# Shaping a minibinder against a RelA/SpoT domain

A lone tryptophan sits in this binding site, on a helix it shares with a phenylalanine and a histidine. Another largely nonpolar helix lies alongside, and strands and loops supply a more polar rim. The target is a RelA/SpoT domain-containing protein from Pseudomonadota, and the binder is a helical minibinder of 71 residues.

Target sequence: MTLNSQYQSRYSEVLVDTADRLKAYIKSLFSDIERVDAIVARAKSPDRFLAKAAKTGEDGLPKYSDPLNQIQDQIGARITVFYLTDVEIVKAETEKYFSFIESQSKFPENDSEFGYFGAHMILKLPDDVIDDRHSSSCPEFFELQIKTLFQHAWSEAHHDLGYKAPRPLTGLERRQVAFSAAQAWGADQIFEQLRSAILSYANDDEQANDPDGN

Starting binder: MRRSREDDEEDERALEAEIRRLRRRAEENDEDLSDAQIAAMAAIILLQSGNENALFILFEWMARHFPRFLR

Every complex here is a computed model, and every binding outcome is a prediction drawn from it, not a measurement.

Initially, the binder's second helix lies against the target's Leu149, Phe150 and Ala153, its third helix meets Phe191 and Leu194, and its tail runs past Phe82 and Tyr83. Edits always refer to the binder, and residues numbered above 71 always belong to the target. Each design is compared with the parent sequence, meaning the best so far.

## Design 1

Leu55Phe, Phe56Gln, Phe66Asp and Phe69Tyr together are predicted to be strongly destabilizing for binding. Tyr69 keeps the old contacts, and Phe55 trades Ile190 for Phe191. Gln56, however, lets go of Leu194, and Asp66 sets a carboxylate against the ring of Phe82. Putting polar groups on these nonpolar surfaces is a plausible cost, though no edit is tested alone.

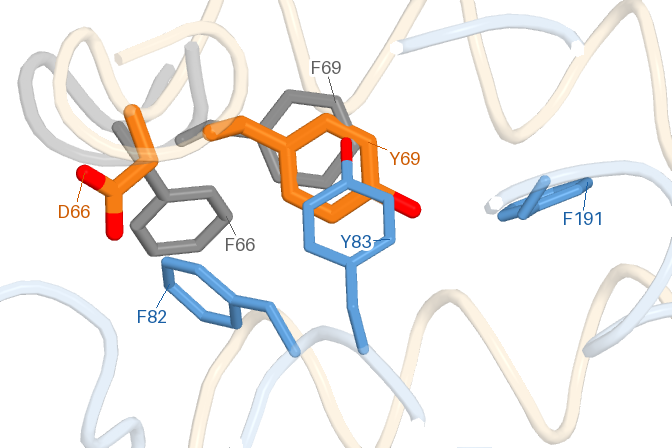
Phe69Tyr and Phe66Asp near Phe82, Tyr83 and Phe191, with old side chains in gray, new ones in orange and target residues in blue. In every panel, a dashed line is a polar contact in that particular model; only those that persist from model to model count as bonds in the text.

## Design 2

Once Gln37Asn and Phe59Val are made, the modelled interaction is severely undermined. The shorter Asn37 loses the hydrogen bond to Thr80 and bonds to the backbone of Leu149 instead. Val59 still touches Phe191 and Leu194 but falls short of Arg195 and Ile198, suggesting that it covers too little of the patch the ring occupied.

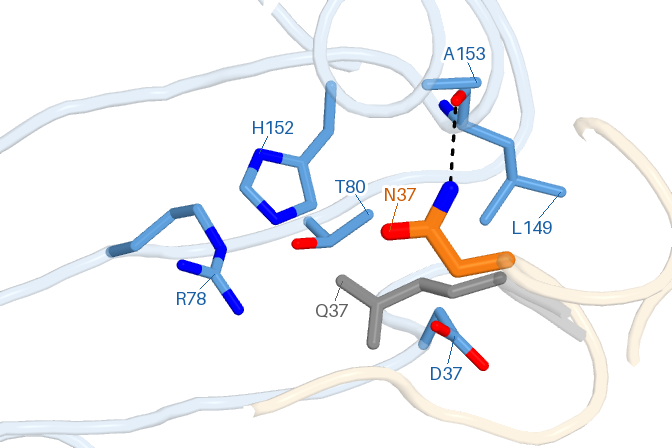
Gln37Asn with the target's Thr80, Leu149 and His152.

## Design 3

For Asp32Ser, Gln37Ala, Phe69Leu and Arg71Tyr, the predicted change in binding is a decrease. Position 32 has little contact to lose, but Ala37 gives up the bond to Thr80, Leu69 loses Phe191, and Tyr71 forfeits the salt bridge to the target's Glu34. The tail's backbone hydrogen bonds survive, so the cost probably lies among these side-chain losses.

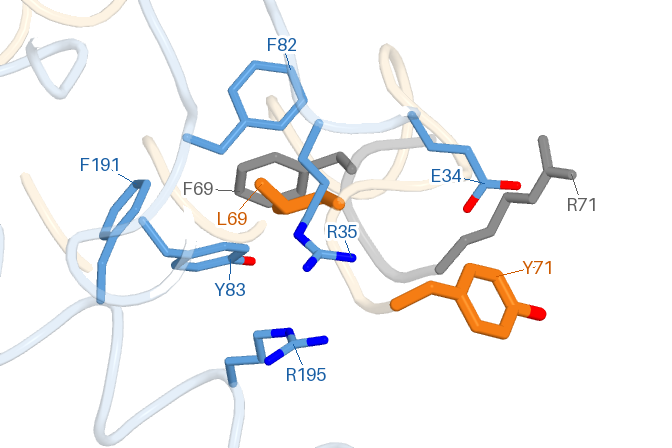
Phe69Leu and Arg71Tyr beside the target's Glu34, Phe82, Tyr83 and Phe191.

## Design 4

Met41Gln with Leu55Ala seems to help predicted binding. Gln41 rests on Ala153 as the methionine did. Ala55 keeps Ala187 and Ile190 while releasing Phe150, and the binder's Ile44 now reaches Ala184. A smaller residue at 55 may let the helices settle differently, but the contacts offer no clear explanation, particularly as the binder's Gln48 loses its hydrogen bond to Gln183. This design becomes the parent sequence.

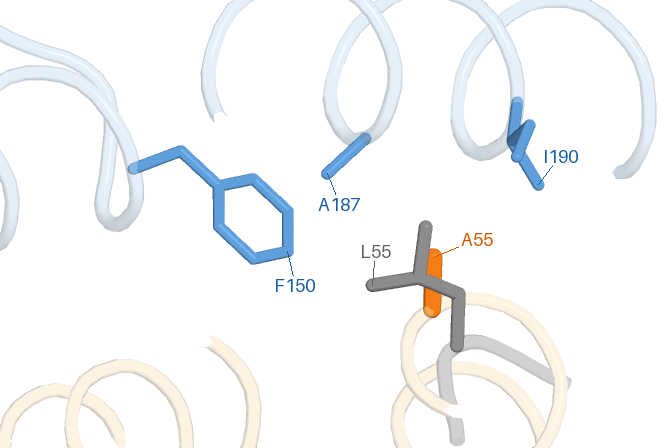
Leu55Ala with the target's Phe150, Ala187 and Ile190.

## Design 5

Phe56Leu and Phe59Leu prove heavily destabilizing in the modelled complex. Leu56 leaves Leu194 and only grazes Ile190. Leu59 abandons the patch around Phe191, Leu194 and Ile198 for Phe150 and Ile190, and the binder's Arg71 loses its backbone hydrogen bonds. Both replacements are hydrophobic, so size and shape appear to matter as well.

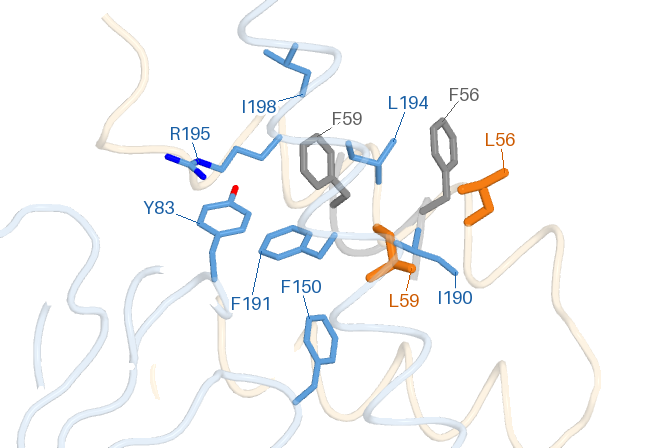
Phe59Leu and Phe56Leu among the target's Phe150, Ile190, Phe191, Leu194 and Ile198.

## Design 6

With Ala36Phe and Phe59Trp in place, the predicted interaction is greatly weakened. Phe36, on the second helix, adds contacts with the target's Asp37 and Phe82, while Trp59 keeps Phe191, Leu194 and Ile198 but loses Tyr83 and Arg195. Either larger side chain could be crowding a space that already fits well.

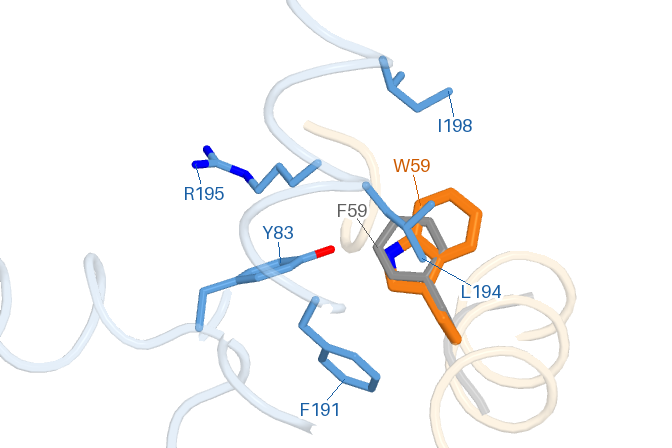
Phe59Trp with the target's Tyr83, Phe191, Leu194, Arg195 and Ile198.

## Design 7

Leu47Asn, Gln48His, Phe56Tyr and Phe59Met bring a large decrease in computed binding. On the second helix, Asn47 hydrogen-bonds to Gln183 and His48 lies against Ser180. On the third, Tyr56 adds Ile190, but Met59 loses Tyr83 and Ile198, and the binder's Phe66 comes away from Phe82. Exchanging the rigid ring at 59 for a flexible chain is a likely contributor.

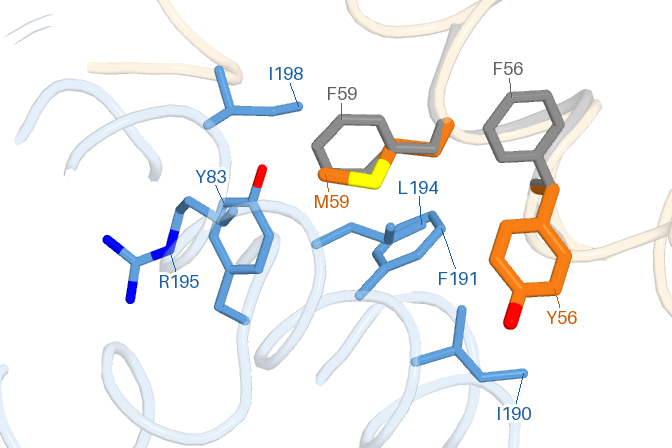
Phe59Met and Phe56Tyr near the target's Ile190, Phe191, Leu194 and Ile198.

## Design 8

Ala36Val, Ala40Val, Ala43Leu and Ala55Ile seem to hurt predicted binding badly. Each enlarges an alanine and keeps or extends its contacts, with Leu43 settling on Phe150 and Ile55 reaching Phe191. Yet the binder's Gln37 loses its bond to Thr80, Gln41 leaves Ala153 and Ile44 leaves Phe150. The combined bulk may prop the second helix away from the target.

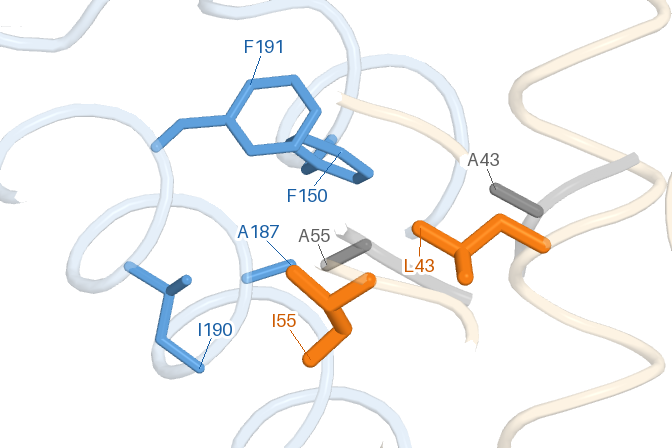
Ala55Ile and Ala43Leu beside the target's Phe150, Ala187, Ile190 and Phe191.

## Design 9

Gln37Glu with Met62Leu comes out roughly neutral for predicted binding. Glu37 keeps the bond to Thr80 and forms a salt bridge with Arg78, but it also approaches the like charge of the target's Asp37. On the third helix, Leu62 exchanges Phe82 and Leu149 for Phe191. Gains and losses may cancel, and the parent sequence stays.

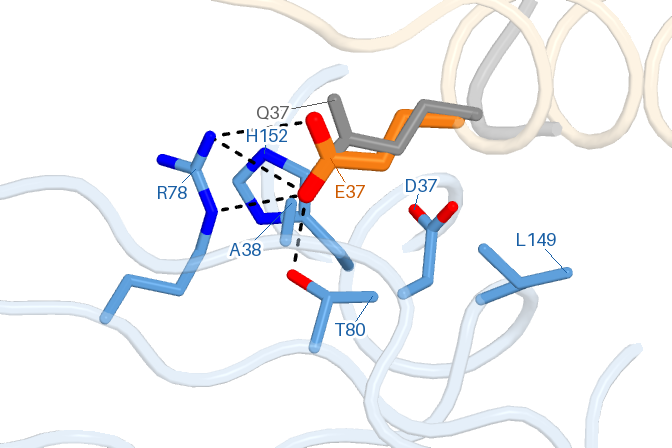
Gln37Glu with the target's Asp37, Arg78, Thr80 and His152.

## Design 10

After Ala36Ser, Gln37His, Ala40Leu and Phe59Pro, the computed interaction is drastically undermined. The binder has no reliable placement, so new contacts cannot be read. Proline at 59 removes the ring and may distort the third helix, while Leu40 adds bulk where alanine sat against Leu149 and Phe150.

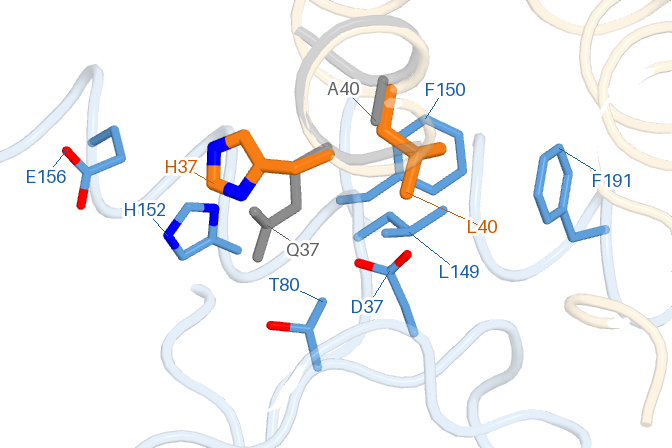
Gln37His and Ala40Leu laid onto the parent sequence's pose, near the target's Thr80, Leu149, Phe150 and His152.

## Design 11

The predicted change for Ile44Trp and Arg71Asp is a steep decrease in binding, again without a trustworthy bound arrangement. Tryptophan may be too large for the space Ile44 occupies by Phe150 and Ala184. Asp71 would replace a salt bridge to the target's Glu34 with repulsion. Either could be responsible.

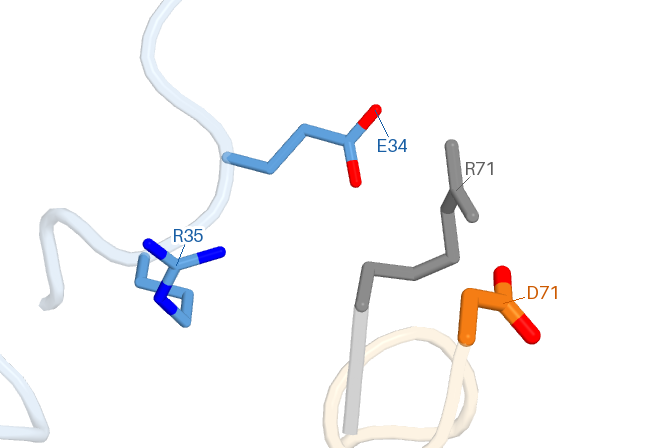
Arg71Asp laid onto the parent sequence's pose, beside the target's Glu34 and Arg35.

## Design 12

Gln37Met, Ala55Pro, Phe56Tyr and Arg71Met seem to leave predicted binding about where it was. Met37 trades the Thr80 bond for packing on Leu149 and Ala153. Pro55, early in the third helix, keeps alanine's contacts, and Tyr56 again adds Ile190. Met71 loses the salt bridge but retains the backbone bonds. Neither lost polar contact looks indispensable, although new packing may be compensating. The edits are not kept.

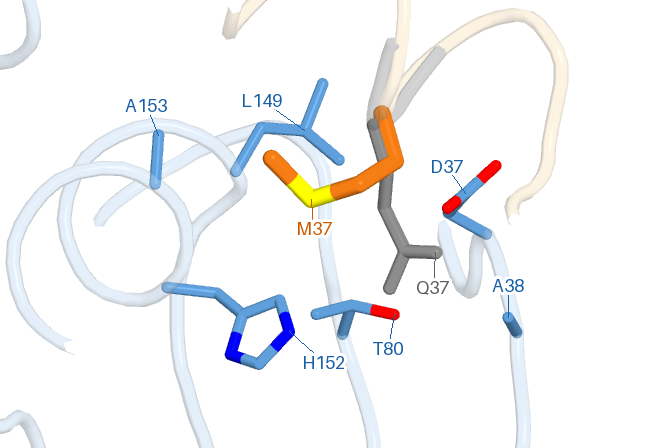
Gln37Met with the target's Thr80, Leu149, His152 and Ala153.

## Design 13

Leu33Phe, Ile44Phe, Phe56Tyr and Arg68Lys are predicted to be stabilizing for binding. Phe44 leaves Phe150 and spreads across Ala153, the site's tryptophan Trp154, Ala157, Ser180, Gln183 and Ala184. The small residues lining this spot plausibly leave room for a flat ring to bridge the two target helices.

In the loop before the second helix, Phe33 lies on His152 and Glu156, where leucine only brushed the histidine. Tyr56 adds Ile190, and Lys68 stays against the target's Glu34 without arginine's hydrogen bond. The binder's Arg25 also gains a salt bridge to Asp160, and Gln41 a hydrogen bond to His152. The new rings at 33 and 44 are the likeliest contributors, though neither is isolated. All four edits pass into the parent sequence.

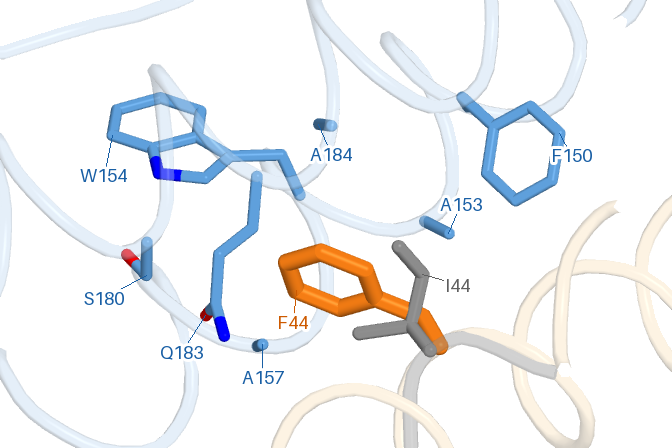
Ile44Phe among the target's Ala153, Trp154, Ala157, Ser180, Gln183 and Ala184.

## Design 14

Once Phe59Glu and Phe69Leu are introduced, the modelled interaction is weakened. Glu59 loses Arg195 and brings a charge among Phe191, Leu194 and Ile198, where shedding water should be costly. Leu69 shifts toward the target's Arg35, keeping Phe82 but losing Phe191 and Tyr83, backbone bond included. Both changes plausibly loosen this end of the interface.

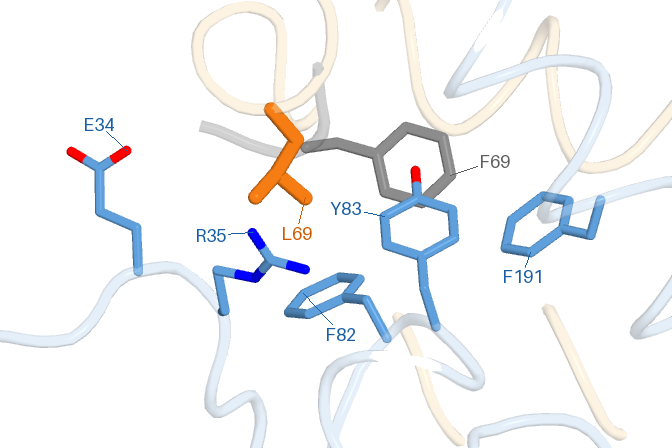
Phe69Leu with the target's Arg35, Phe82, Tyr83 and Phe191.

## Design 15

For Gln37Tyr, Phe44Val, Leu58Phe and Arg71Gln, computed binding decreases. Phe58 and Gln71 preserve their predecessors' contacts, while Tyr37 loses the Thr80 bond. Val44 withdraws from the Trp154 patch to Phe150, and the target contacts of the binder's Arg25 and Phe33 disappear. This supports a role for the ring at 44, without proving it.

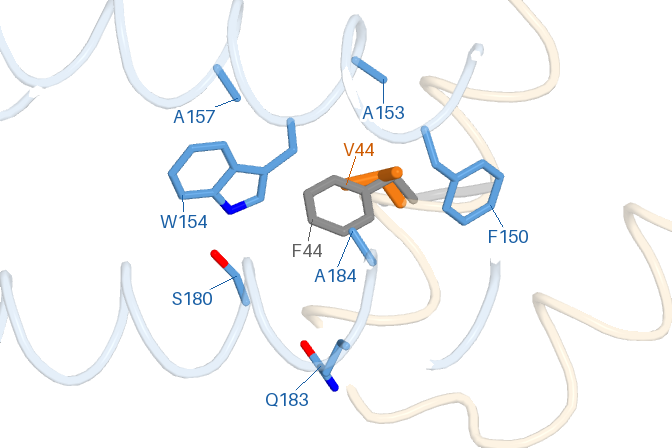
Phe44Val near the target's Phe150, Ala153, Trp154 and Ala184.

## Design 16

Gln41Ile with Ala55Val appears to make little difference to predicted binding. Ile41 keeps Ala153 and Glu156 but loses His152 and its hydrogen bond. Val55 adds Phe150 and Phe191, which may offset that loss. The parent sequence is unchanged.

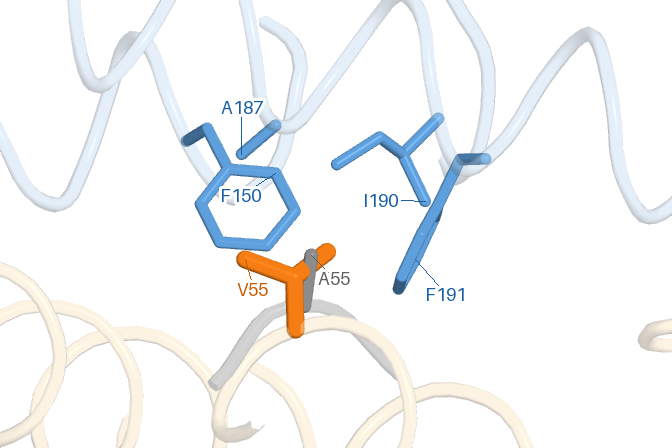
Ala55Val with the target's Phe150, Ala187, Ile190 and Phe191.

## The final design

The best sequence is design 13, which carries Leu33Phe, Met41Gln, Ile44Phe, Leu55Ala, Phe56Tyr and Arg68Lys. It is predicted to bind far better than the starting binder, with a confidently modelled interface.

Final binder: MRRSREDDEEDERALEAEIRRLRRRAEENDEDFSDAQIAAQAAFILLQSGNENAAYILFEWMARHFPKFLR

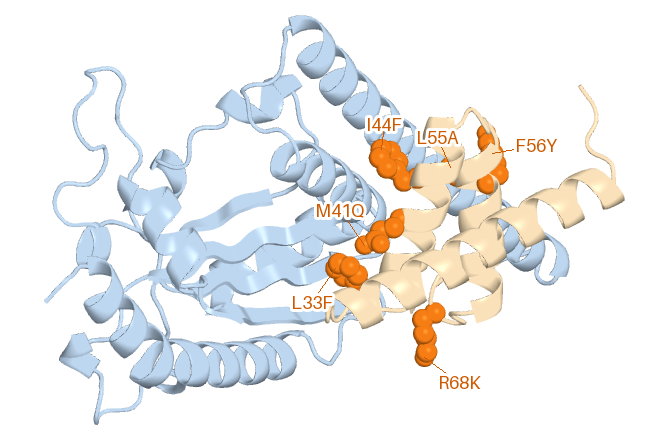
The final complex, with the target in pale blue, the binder in pale orange and side chains that differ from the start as orange spheres.

## What this target wants

The predictions favor aromatic rings at several binder positions: Phe44 by Trp154, Phe59 on Phe191, Leu194 and Ile198, and Phe69 by Phe82 and Tyr83. Every design replacing Phe59 fares worse, although each carries other edits too. Phe33 on His152 and phenylalanine or tyrosine at 56 extend this packing.

Between the rings, the models favor small residues: alanine at 36 and 40, and alanine, proline or valine at 55. The polar rim is more permissive. Position 37 accepts glutamine, glutamate or methionine, and the backbone at 71 hydrogen-bonds to the target's Arg35 and Arg195 with various side chains.

The predictions argue against charges on the nonpolar patches and against enlarging several interface alanines at once. Tryptophan at 44 or 59 and an acid at 71, facing the target's Glu34, are also suspect, though none is tested alone.